The starting design is an 88-residue minibinder that lays its second and third helices along a largely helical face of a DUF5082 domain-containing protein from Latilactobacillus graminis. Nonpolar side chains fill the middle of the interface, with salt bridges and hydrogen bonds around them. Every structure and outcome here is computed, and none rests on a binding measurement.

Target: MEQAAIGREIAQMSSKVGSLFASSATDTAKRNQLKKALEKLNRLTDPFSDEISKANEVLLIETNDWNGDRKDKAEEAIDSLAKSLSSLKNKLEDAKGDIEAEIGSLNGKINAHNNTMAALKKLISSKTNEMKHLND

Starting binder: MSAVVAEMRRALRRFRRDIRRRRRDFDDDDDDDDDDLRELFERIEDDFIEILELVIEAGASLRIVRRLFDFLEELEDVVRQIRRIRGL

Co-folded model of the target and the binder:
């Protein structure tokens, strides 16, 4: 009767260890894929401010000799483009921040799962030894 | 959760098709000396599509996926704005 209760307890903890292992593996795969995405995003966006400035300069130089209505239309369009590029930069930084936060959250979950698994493995070992000694 | 990921993948496939179609239309009219900026931002757009793929496959939050789609939509609008300026 006491042996059966200890055996059920061991089985429950072992099932939990398996569940935590699967959760930790899933979260690790997600985090690694988000790290790849963030690396690509950082490489792309590190020169982004310079690319925005270059785009604006090129268009201003190309339209410098224009006159009258054509120049007025070009200036309005370049001003609108500059606003769109500023908006892109802000959205980019927001997206980077959100991805970084999710990676941090996943790291926390992975650490929590691994710590709980280690604690349960110690308890399983202790309970297994207890059960062996009941017959002695 | 699988249905949400499948919906996001379908949205990304539609976006890719629309972009390829629009780029072919540009090539019919194109003189390449004026298009260095358009090509630059199209390369940025292609890289972001790859990033969005990774994020969707990772099962990232809907908030992140929506931000990246919003970014791609505005980036495509930037490409169209550059073409408009050069057609003035």

Each round changes binder residues in the current lead, which at first is the starting design.

Round 1 changes Ala60 to Met and Arg63 to Tyr. Ala60, in the loop between the two helices, grazes target Leu34 and Glu102, while Arg63 on helix 3 forms a salt bridge with target Asp98. Does this pair make the binder less effective?

Prediction: Yes, less effective, so the lead stays. Met60 reaches target Leu34, Ile99 and Glu102, but Tyr63 finds no steady partner, and binder Ser61 loses its backbone hydrogen bond to Glu102. The added packing may not repay the lost polar contacts.

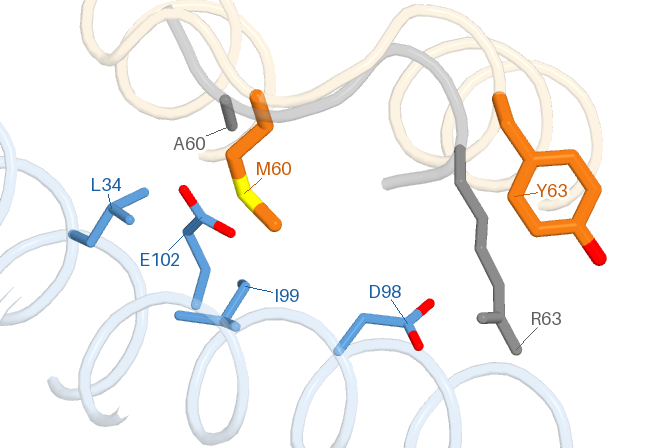
Ala60 to Met and Arg63 to Tyr near target Leu34, Asp98, Ile99 and Glu102, with old side chains gray, new ones orange and target residues blue. Throughout, dashed lines are the polar contacts of just the one model drawn; the text counts only contacts that most of the models share.

Round 2 changes Phe41 to Leu and Leu54 to Tyr, both on helix 2. Phe41 rests on target Ala55 and Leu85. Leu54 lies against target Gln33, Lys36, Ala37 and Lys40, with a backbone hydrogen bond to Gln33. Should we expect binding to stay intact or shift?

Prediction: It shifts, much for the worse. Leu41 touches target Phe48 instead, and Tyr54 keeps only Lys36 and Ala37. Shrinking one side chain while enlarging the other probably spoils the helix's fit.

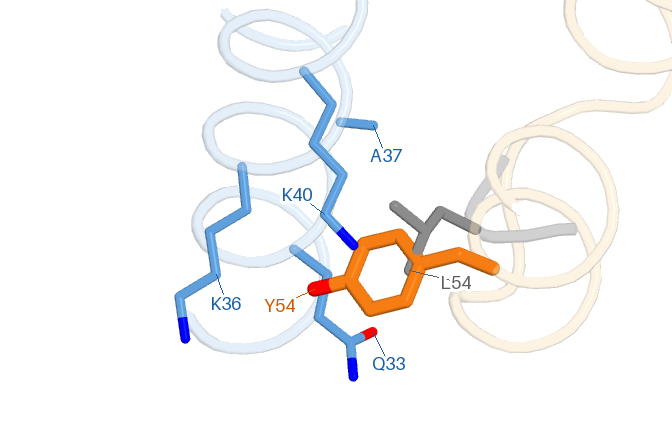
Leu54 to Tyr beside target Gln33, Lys36, Ala37 and Lys40.

Round 3 changes Ile51 to Arg and Leu54 to Ile. Ile51 sits against target Lys40 and Leu41, one turn from Leu54 and its patch around target Ala37. Is binding likely to improve, suffer or hold?

Prediction: It likely suffers badly, and the variant cannot be placed reliably on the target. There are no contacts to interpret, though arginine beside Lys40 could be repelled, and isoleucine's branching may fit poorly at 54.

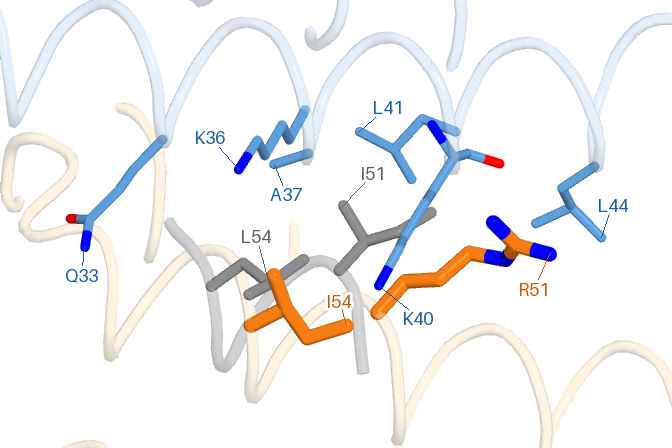
Ile51 to Arg and Leu54 to Ile, with target Gln33, Lys36, Ala37, Lys40 and Leu41.

Round 4 changes Leu37 to Ser and Ile51 to Gly. Leu37, on helix 2, covers target Ala55, Val58 and Leu59, and Ile51 meets target Lys40 and Leu41. Should this variant be a priority to make?

Prediction: No, binding falls. Ser37 retains only Ala55, and Gly51 just brushes target Ala37 and Lys40. Both changes remove nonpolar surface, and glycine may also loosen the helix.

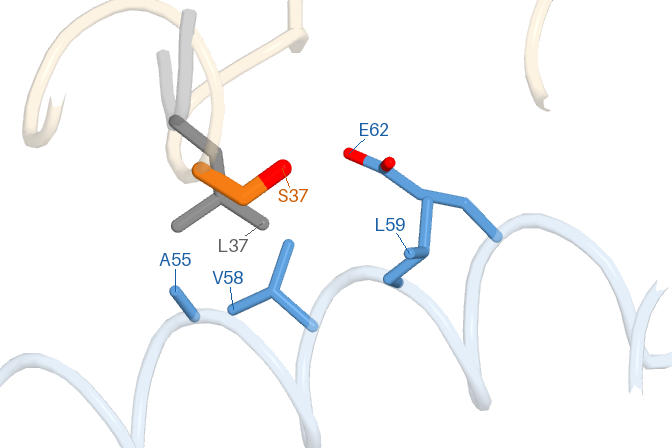
Leu37 to Ser facing target Ala55, Val58, Leu59 and Glu62.

Round 5 changes Ile44 to Val and Phe48 to Leu in the middle of helix 2. Ile44 touches target Leu44 and Phe48, while the binder's Phe48 touches target Leu41 and Leu44. Does the target get a stronger partner than the current lead?

Prediction: No, a roughly equivalent one, and the lead stays. Val44 keeps the same partners and Leu48 holds target Leu44. Smaller nonpolar side chains seem adequate here.

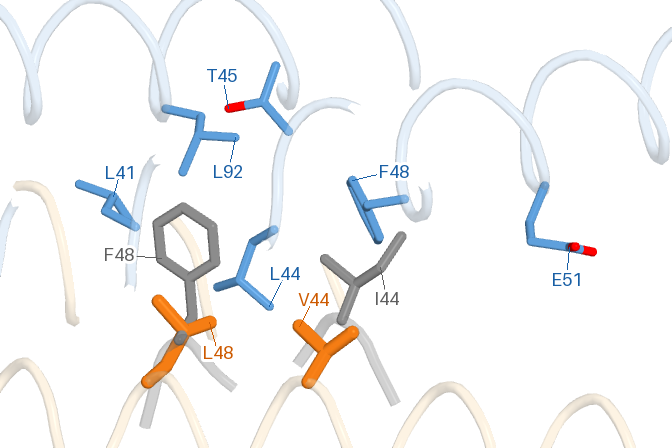
Ile44 to Val and Phe48 to Leu among target Leu41, Leu44, Phe48 and Glu51.

Round 6 changes Phe71 to Arg and Gln81 to Glu on helix 3. Phe71 lies on target Leu88, Lys91 and Leu92. Gln81 rests on target Leu81 and hydrogen-bonds to its backbone and to Ser84. Is the resulting binder less effective?

Prediction: Yes, far less. Arg71 keeps the same neighbors but brings positive charge close to Lys91. Glu81 loses the hydrogen bonds, as suits a side chain that can no longer donate them. Either change could account for the drop.

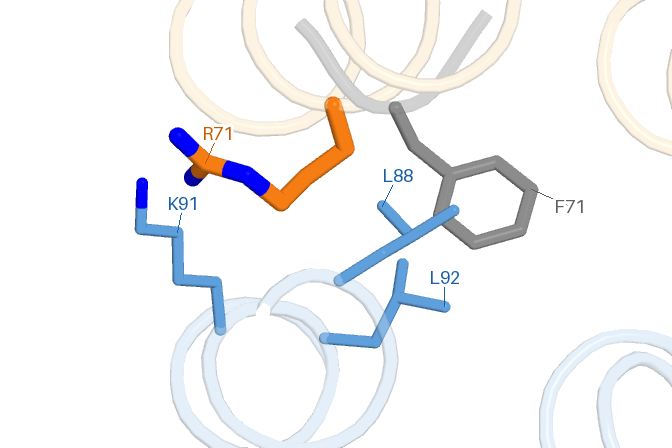
Phe71 to Arg against target Leu88, Lys91 and Leu92.

Round 7 changes Leu37 to Val and Ser61 to Tyr. Leu37 covers target Ala55, Val58 and Leu59, and the loop residue Ser61 makes a backbone hydrogen bond with target Glu102. Will binding be left intact or altered?

Prediction: Altered, and much weaker. Val37 makes no lasting contact, and Tyr61 leans on target Leu34 and Glu102 without the hydrogen bond. Valine, like serine earlier, may be too short at 37, though the loop change could matter as much.

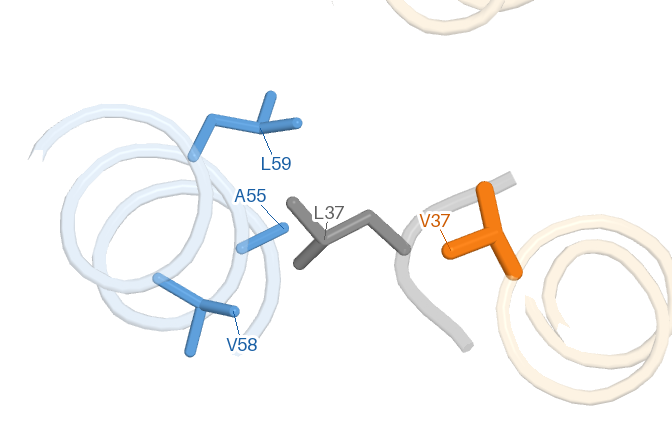
Leu37 to Val opposite target Ala55, Val58 and Leu59.

Round 8 changes Ala60 to Ser and Leu88 to Phe. Ala60 skims target Leu34 and Glu102. Leu88, the binder's last residue, touches target Trp66, Lys73 and Ala74, with a backbone hydrogen bond to Arg70. Does the pair improve, impair or maintain binding?

Prediction: It likely impairs it. Ser60 sits much as alanine did, and Phe88 keeps the old contacts while adding target Ala77, so the contacts do not explain the loss.

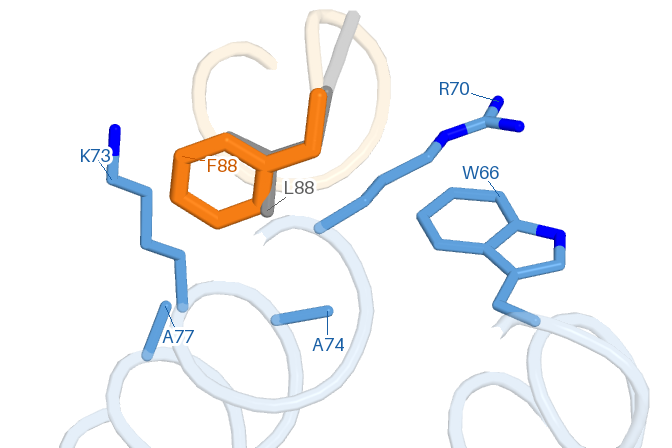
Leu88 to Phe among target Trp66, Arg70, Lys73, Ala74 and Ala77.

Round 9 changes Gly59 to Tyr and Arg86 to Gln. Gly59, in the loop, comes just within reach of target Glu102, and Arg86 on helix 3 pairs with target Glu62. Does this variant deserve priority?

Prediction: No, binding falls sharply, and no dependable bound arrangement emerges. The turn may need glycine's backbone freedom, and glutamine cannot form a salt bridge, but neither explanation is tested alone.

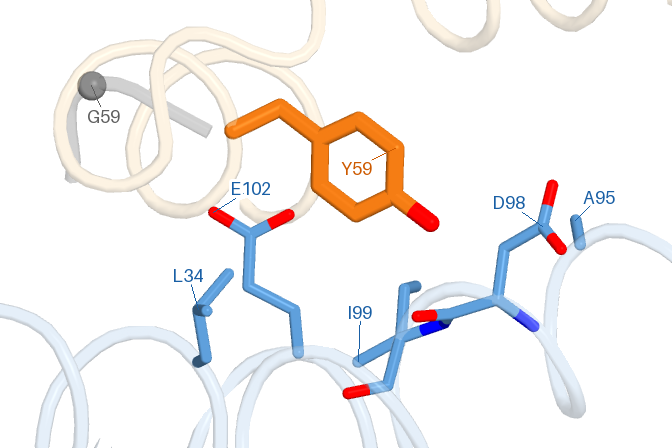
Gly59 to Tyr, with the variant laid onto the earlier design's pose near target Leu34, Asp98, Ile99 and Glu102.

Round 10 changes Glu50 to Lys and Glu57 to Pro on helix 2. Glu50 forms a salt bridge with target Lys40, and Glu57 lightly touches target Gln33. Is this a stronger partner for the target?

Prediction: No, a much weaker one. Neither new residue holds a contact, and binder Ala58 and Ser61 lose their links to target Leu34 and Glu102. Lysine probably replaces attraction with repulsion, while proline may distort the end of the helix.

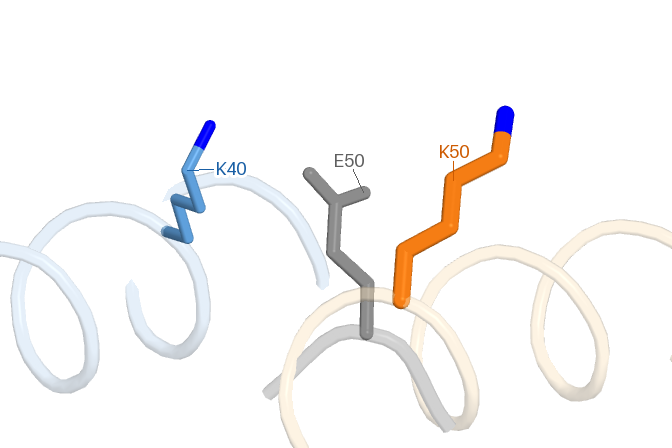
Glu50 to Lys beside target Lys40.

Round 11 changes Asp33 to Pro and Asp34 to Ile at the start of helix 2, where neither aspartate has a steady target contact. Does this make the binder less effective?

Prediction: No, more effective, and this becomes the current lead. Pro33 settles against target Glu62, and Ile34 against Leu59 and Glu62, although binder Arg86 loses its salt bridge. The pair plausibly extends the nonpolar surface and removes negative charge near Glu62. Proline also tends to suit a helix's first turn.

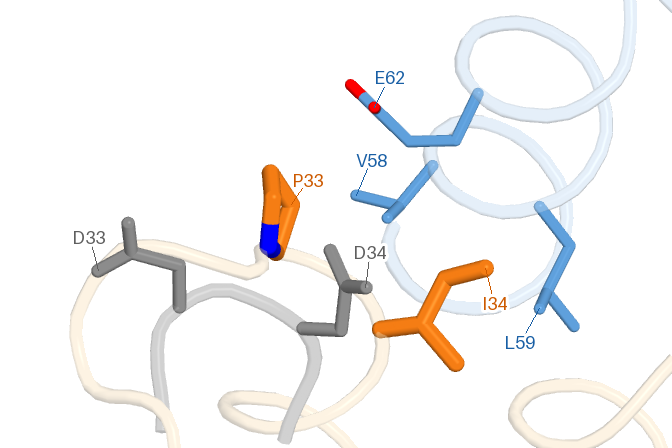
Asp33 to Pro and Asp34 to Ile near target Val58, Leu59 and Glu62, with the old binder laid onto the new pose.

Round 12 changes Leu40 to Asn and Asp47 to Arg on helix 2. Leu40 lies against target Glu51, and Asp47 against target Leu44. Should we expect binding to hold or move?

Prediction: It moves for the better, and both changes join the current lead. Asn40 hydrogen-bonds to Glu51, Arg47 stays on Leu44, and binder Phe41 gains target Glu51 and Ile52. An amide probably suits the carboxylate better than leucine does, and arginine's long stem may cover Leu44 well. Their shares cannot be separated.

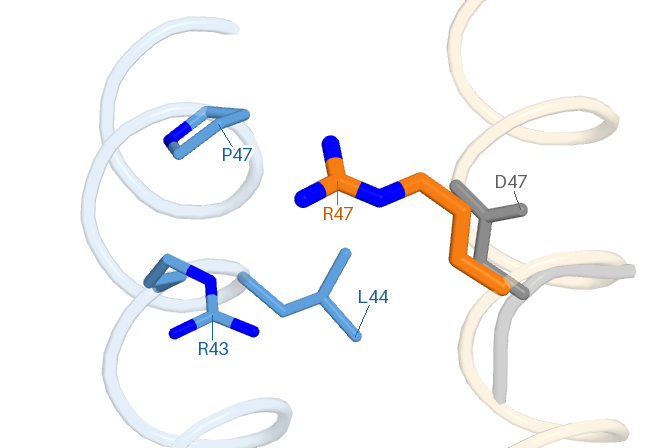
Asp47 to Arg near target Arg43, Leu44 and Pro47.

Round 13 changes Glu45 to Gln and Phe48 to Val on helix 2. Glu45 has no regular partner, and binder Phe48 touches target Leu41 and Leu44. Will binding improve, decline or hold?

Prediction: It likely holds, so the lead is unchanged. Gln45 remains unengaged and Val48 only grazes Leu44. Together with round 5, this suggests that the ring at 48 is dispensable.

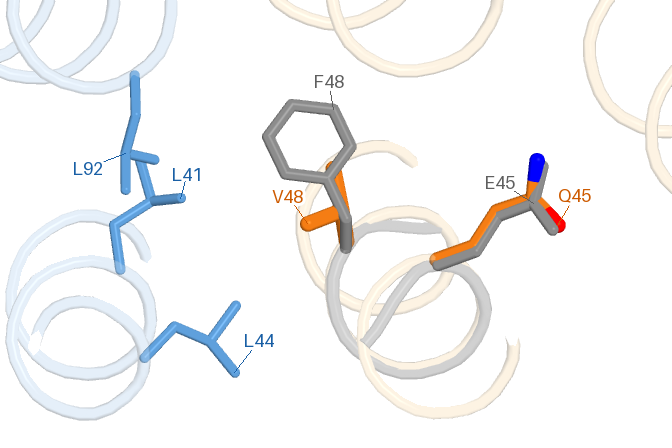
Phe48 to Val and Glu45 to Gln, with target Leu41, Leu44 and Leu92.

Round 14 changes Glu57 to Asp and Leu88 to Arg. Glu57 brushes target Gln33, and binder Leu88 contacts target Trp66, Arg70, Lys73 and Ala74. Should this variant go ahead of the current lead?

Prediction: There is no particular reason, as binding is about the same. Asp57 still brushes Gln33, while Arg88 gives up all steady contact. The binder's last residue apparently contributes less than its contacts imply.

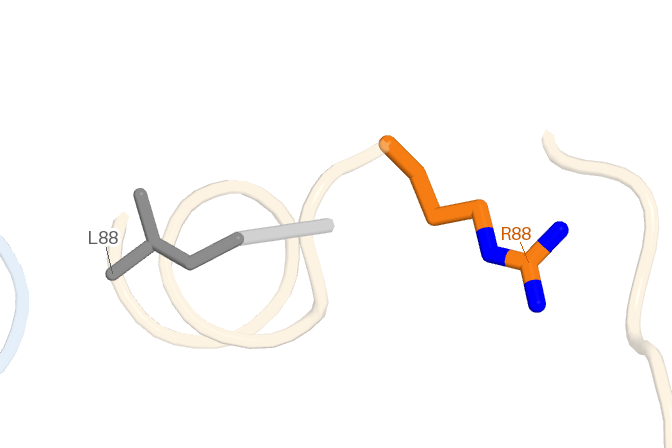
Leu88 to Arg, with the old binder laid onto the new pose and no target residue close enough to draw.

Round 15 changes Glu74 to Asp and Ile82 to Pro on helix 3. Glu74 touches target Leu88, hydrogen-bonds to Ser87 and forms a salt bridge with Lys91. Ile82 rests on target Leu81. Does the target gain a stronger partner?

Prediction: No, a comparable one, and the lead stays. Asp74 loses Ser87 but keeps the salt bridge, which may be what matters. Pro82 touches target Leu59 and Leu81, and its nearness to the helix end may limit any disruption.

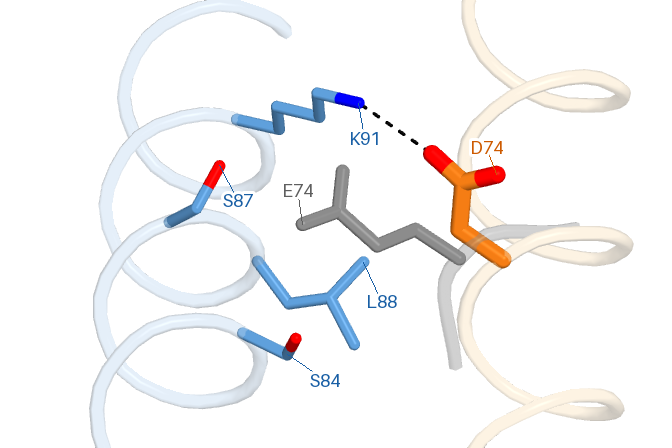
Glu74 to Asp beside target Ser84, Ser87, Leu88 and Lys91.

Round 16 changes Ile51 to Val and Ala58 to Gly on helix 2. Ile51 now meets target Ala37, Lys40 and Leu41, and Ala58 meets target Gln33 and Leu34. Is the binder less effective?

Prediction: No, about equally effective, and the lead stays. Gly58 merely skims target Lys30 and Gln33, but Val51 keeps all of isoleucine's partners. Set beside the arginine and glycine variants, this suggests that 51 suits a medium-sized nonpolar side chain.

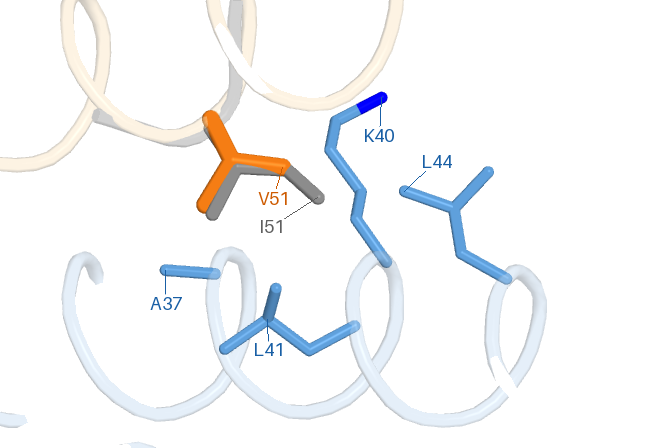
Ile51 to Val against target Ala37, Lys40, Leu41 and Leu44.

Round 17 changes Ile44 to Ala and Phe71 to Leu. Ile44 touches target Leu44, Phe48 and Glu51, and Phe71 touches target Phe48, Leu88, Lys91 and Leu92. Is binding left intact or changed?

Prediction: Left essentially intact, so the lead stays. Ala44 hardly reaches Leu44, and binder Asn40 loses its hydrogen bond, but Leu71 keeps target Leu88, Lys91 and Leu92. Arginine kept those contacts too, so staying uncharged seems more important at 71 than being aromatic.

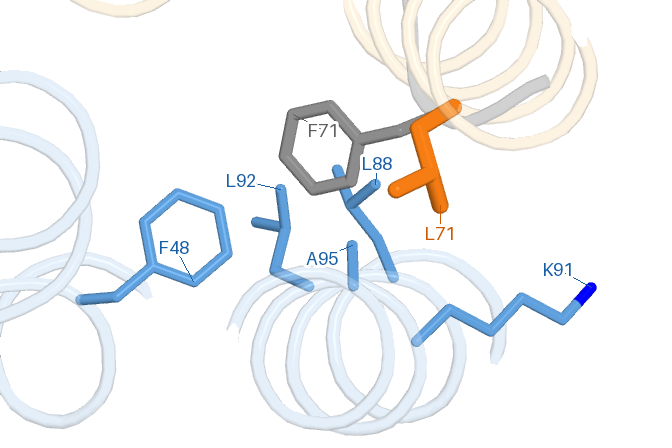
Phe71 to Leu among target Phe48, Leu88, Lys91, Leu92 and Ala95.

The best design overall comes from round 12 and carries Asp33 to Pro, Asp34 to Ile, Leu40 to Asn and Asp47 to Arg. It is predicted to bind better than the starting design, with a confidently modelled interface.

Final binder: MSAVVAEMRRALRRFRRDIRRRRRDFDDDDDDPIDDLRENFERIEDRFIEILELVIEAGASLRIVRRLFDFLEELEDVVRQIRRIRGL

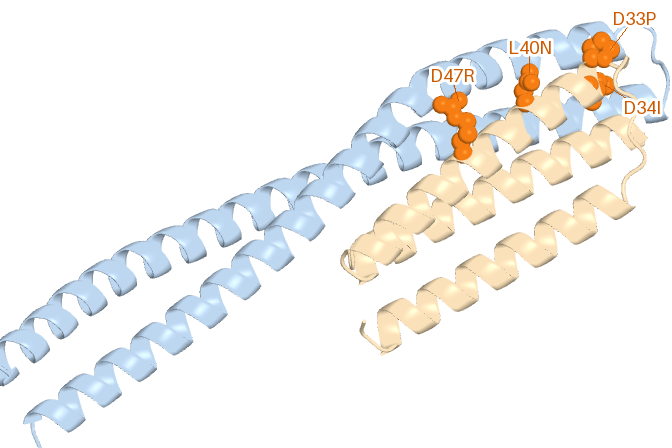
The whole final complex, with the target pale blue, the binder pale orange and side chains that differ from the start as orange spheres.

For this target, the predictions favor a nonpolar stripe along the binder's second helix: Pro33 and Ile34 by target Leu59 and Glu62, Leu37 over Ala55 and Leu59, Phe41 near Ile52 and Leu85, isoleucine or valine at 51 against Leu41, and Leu54 by Ala37. On helix 3 they favor phenylalanine or leucine at 71, against target Leu88 and Leu92. Binder Val78 and Ile85 continue that surface but were never varied.

Around the stripe, the favored binder has Asn40 facing target Glu51, Arg47 over target Leu44, an acid at 50 by target Lys40 and another at 74 by target Lys91, and Gln81 bonding to target Ser84. Binder positions 44 and 48 tolerate smaller side chains, and 88 can lose its contacts.

The predictions argue against positive charge at binder positions 50, 51 and 71, short side chains at 37, tyrosine or isoleucine at 54, proline at 57, and bulky residues in the loop from 59 to 61. Because every change came with a partner, each of these preferences is an inference from paired results.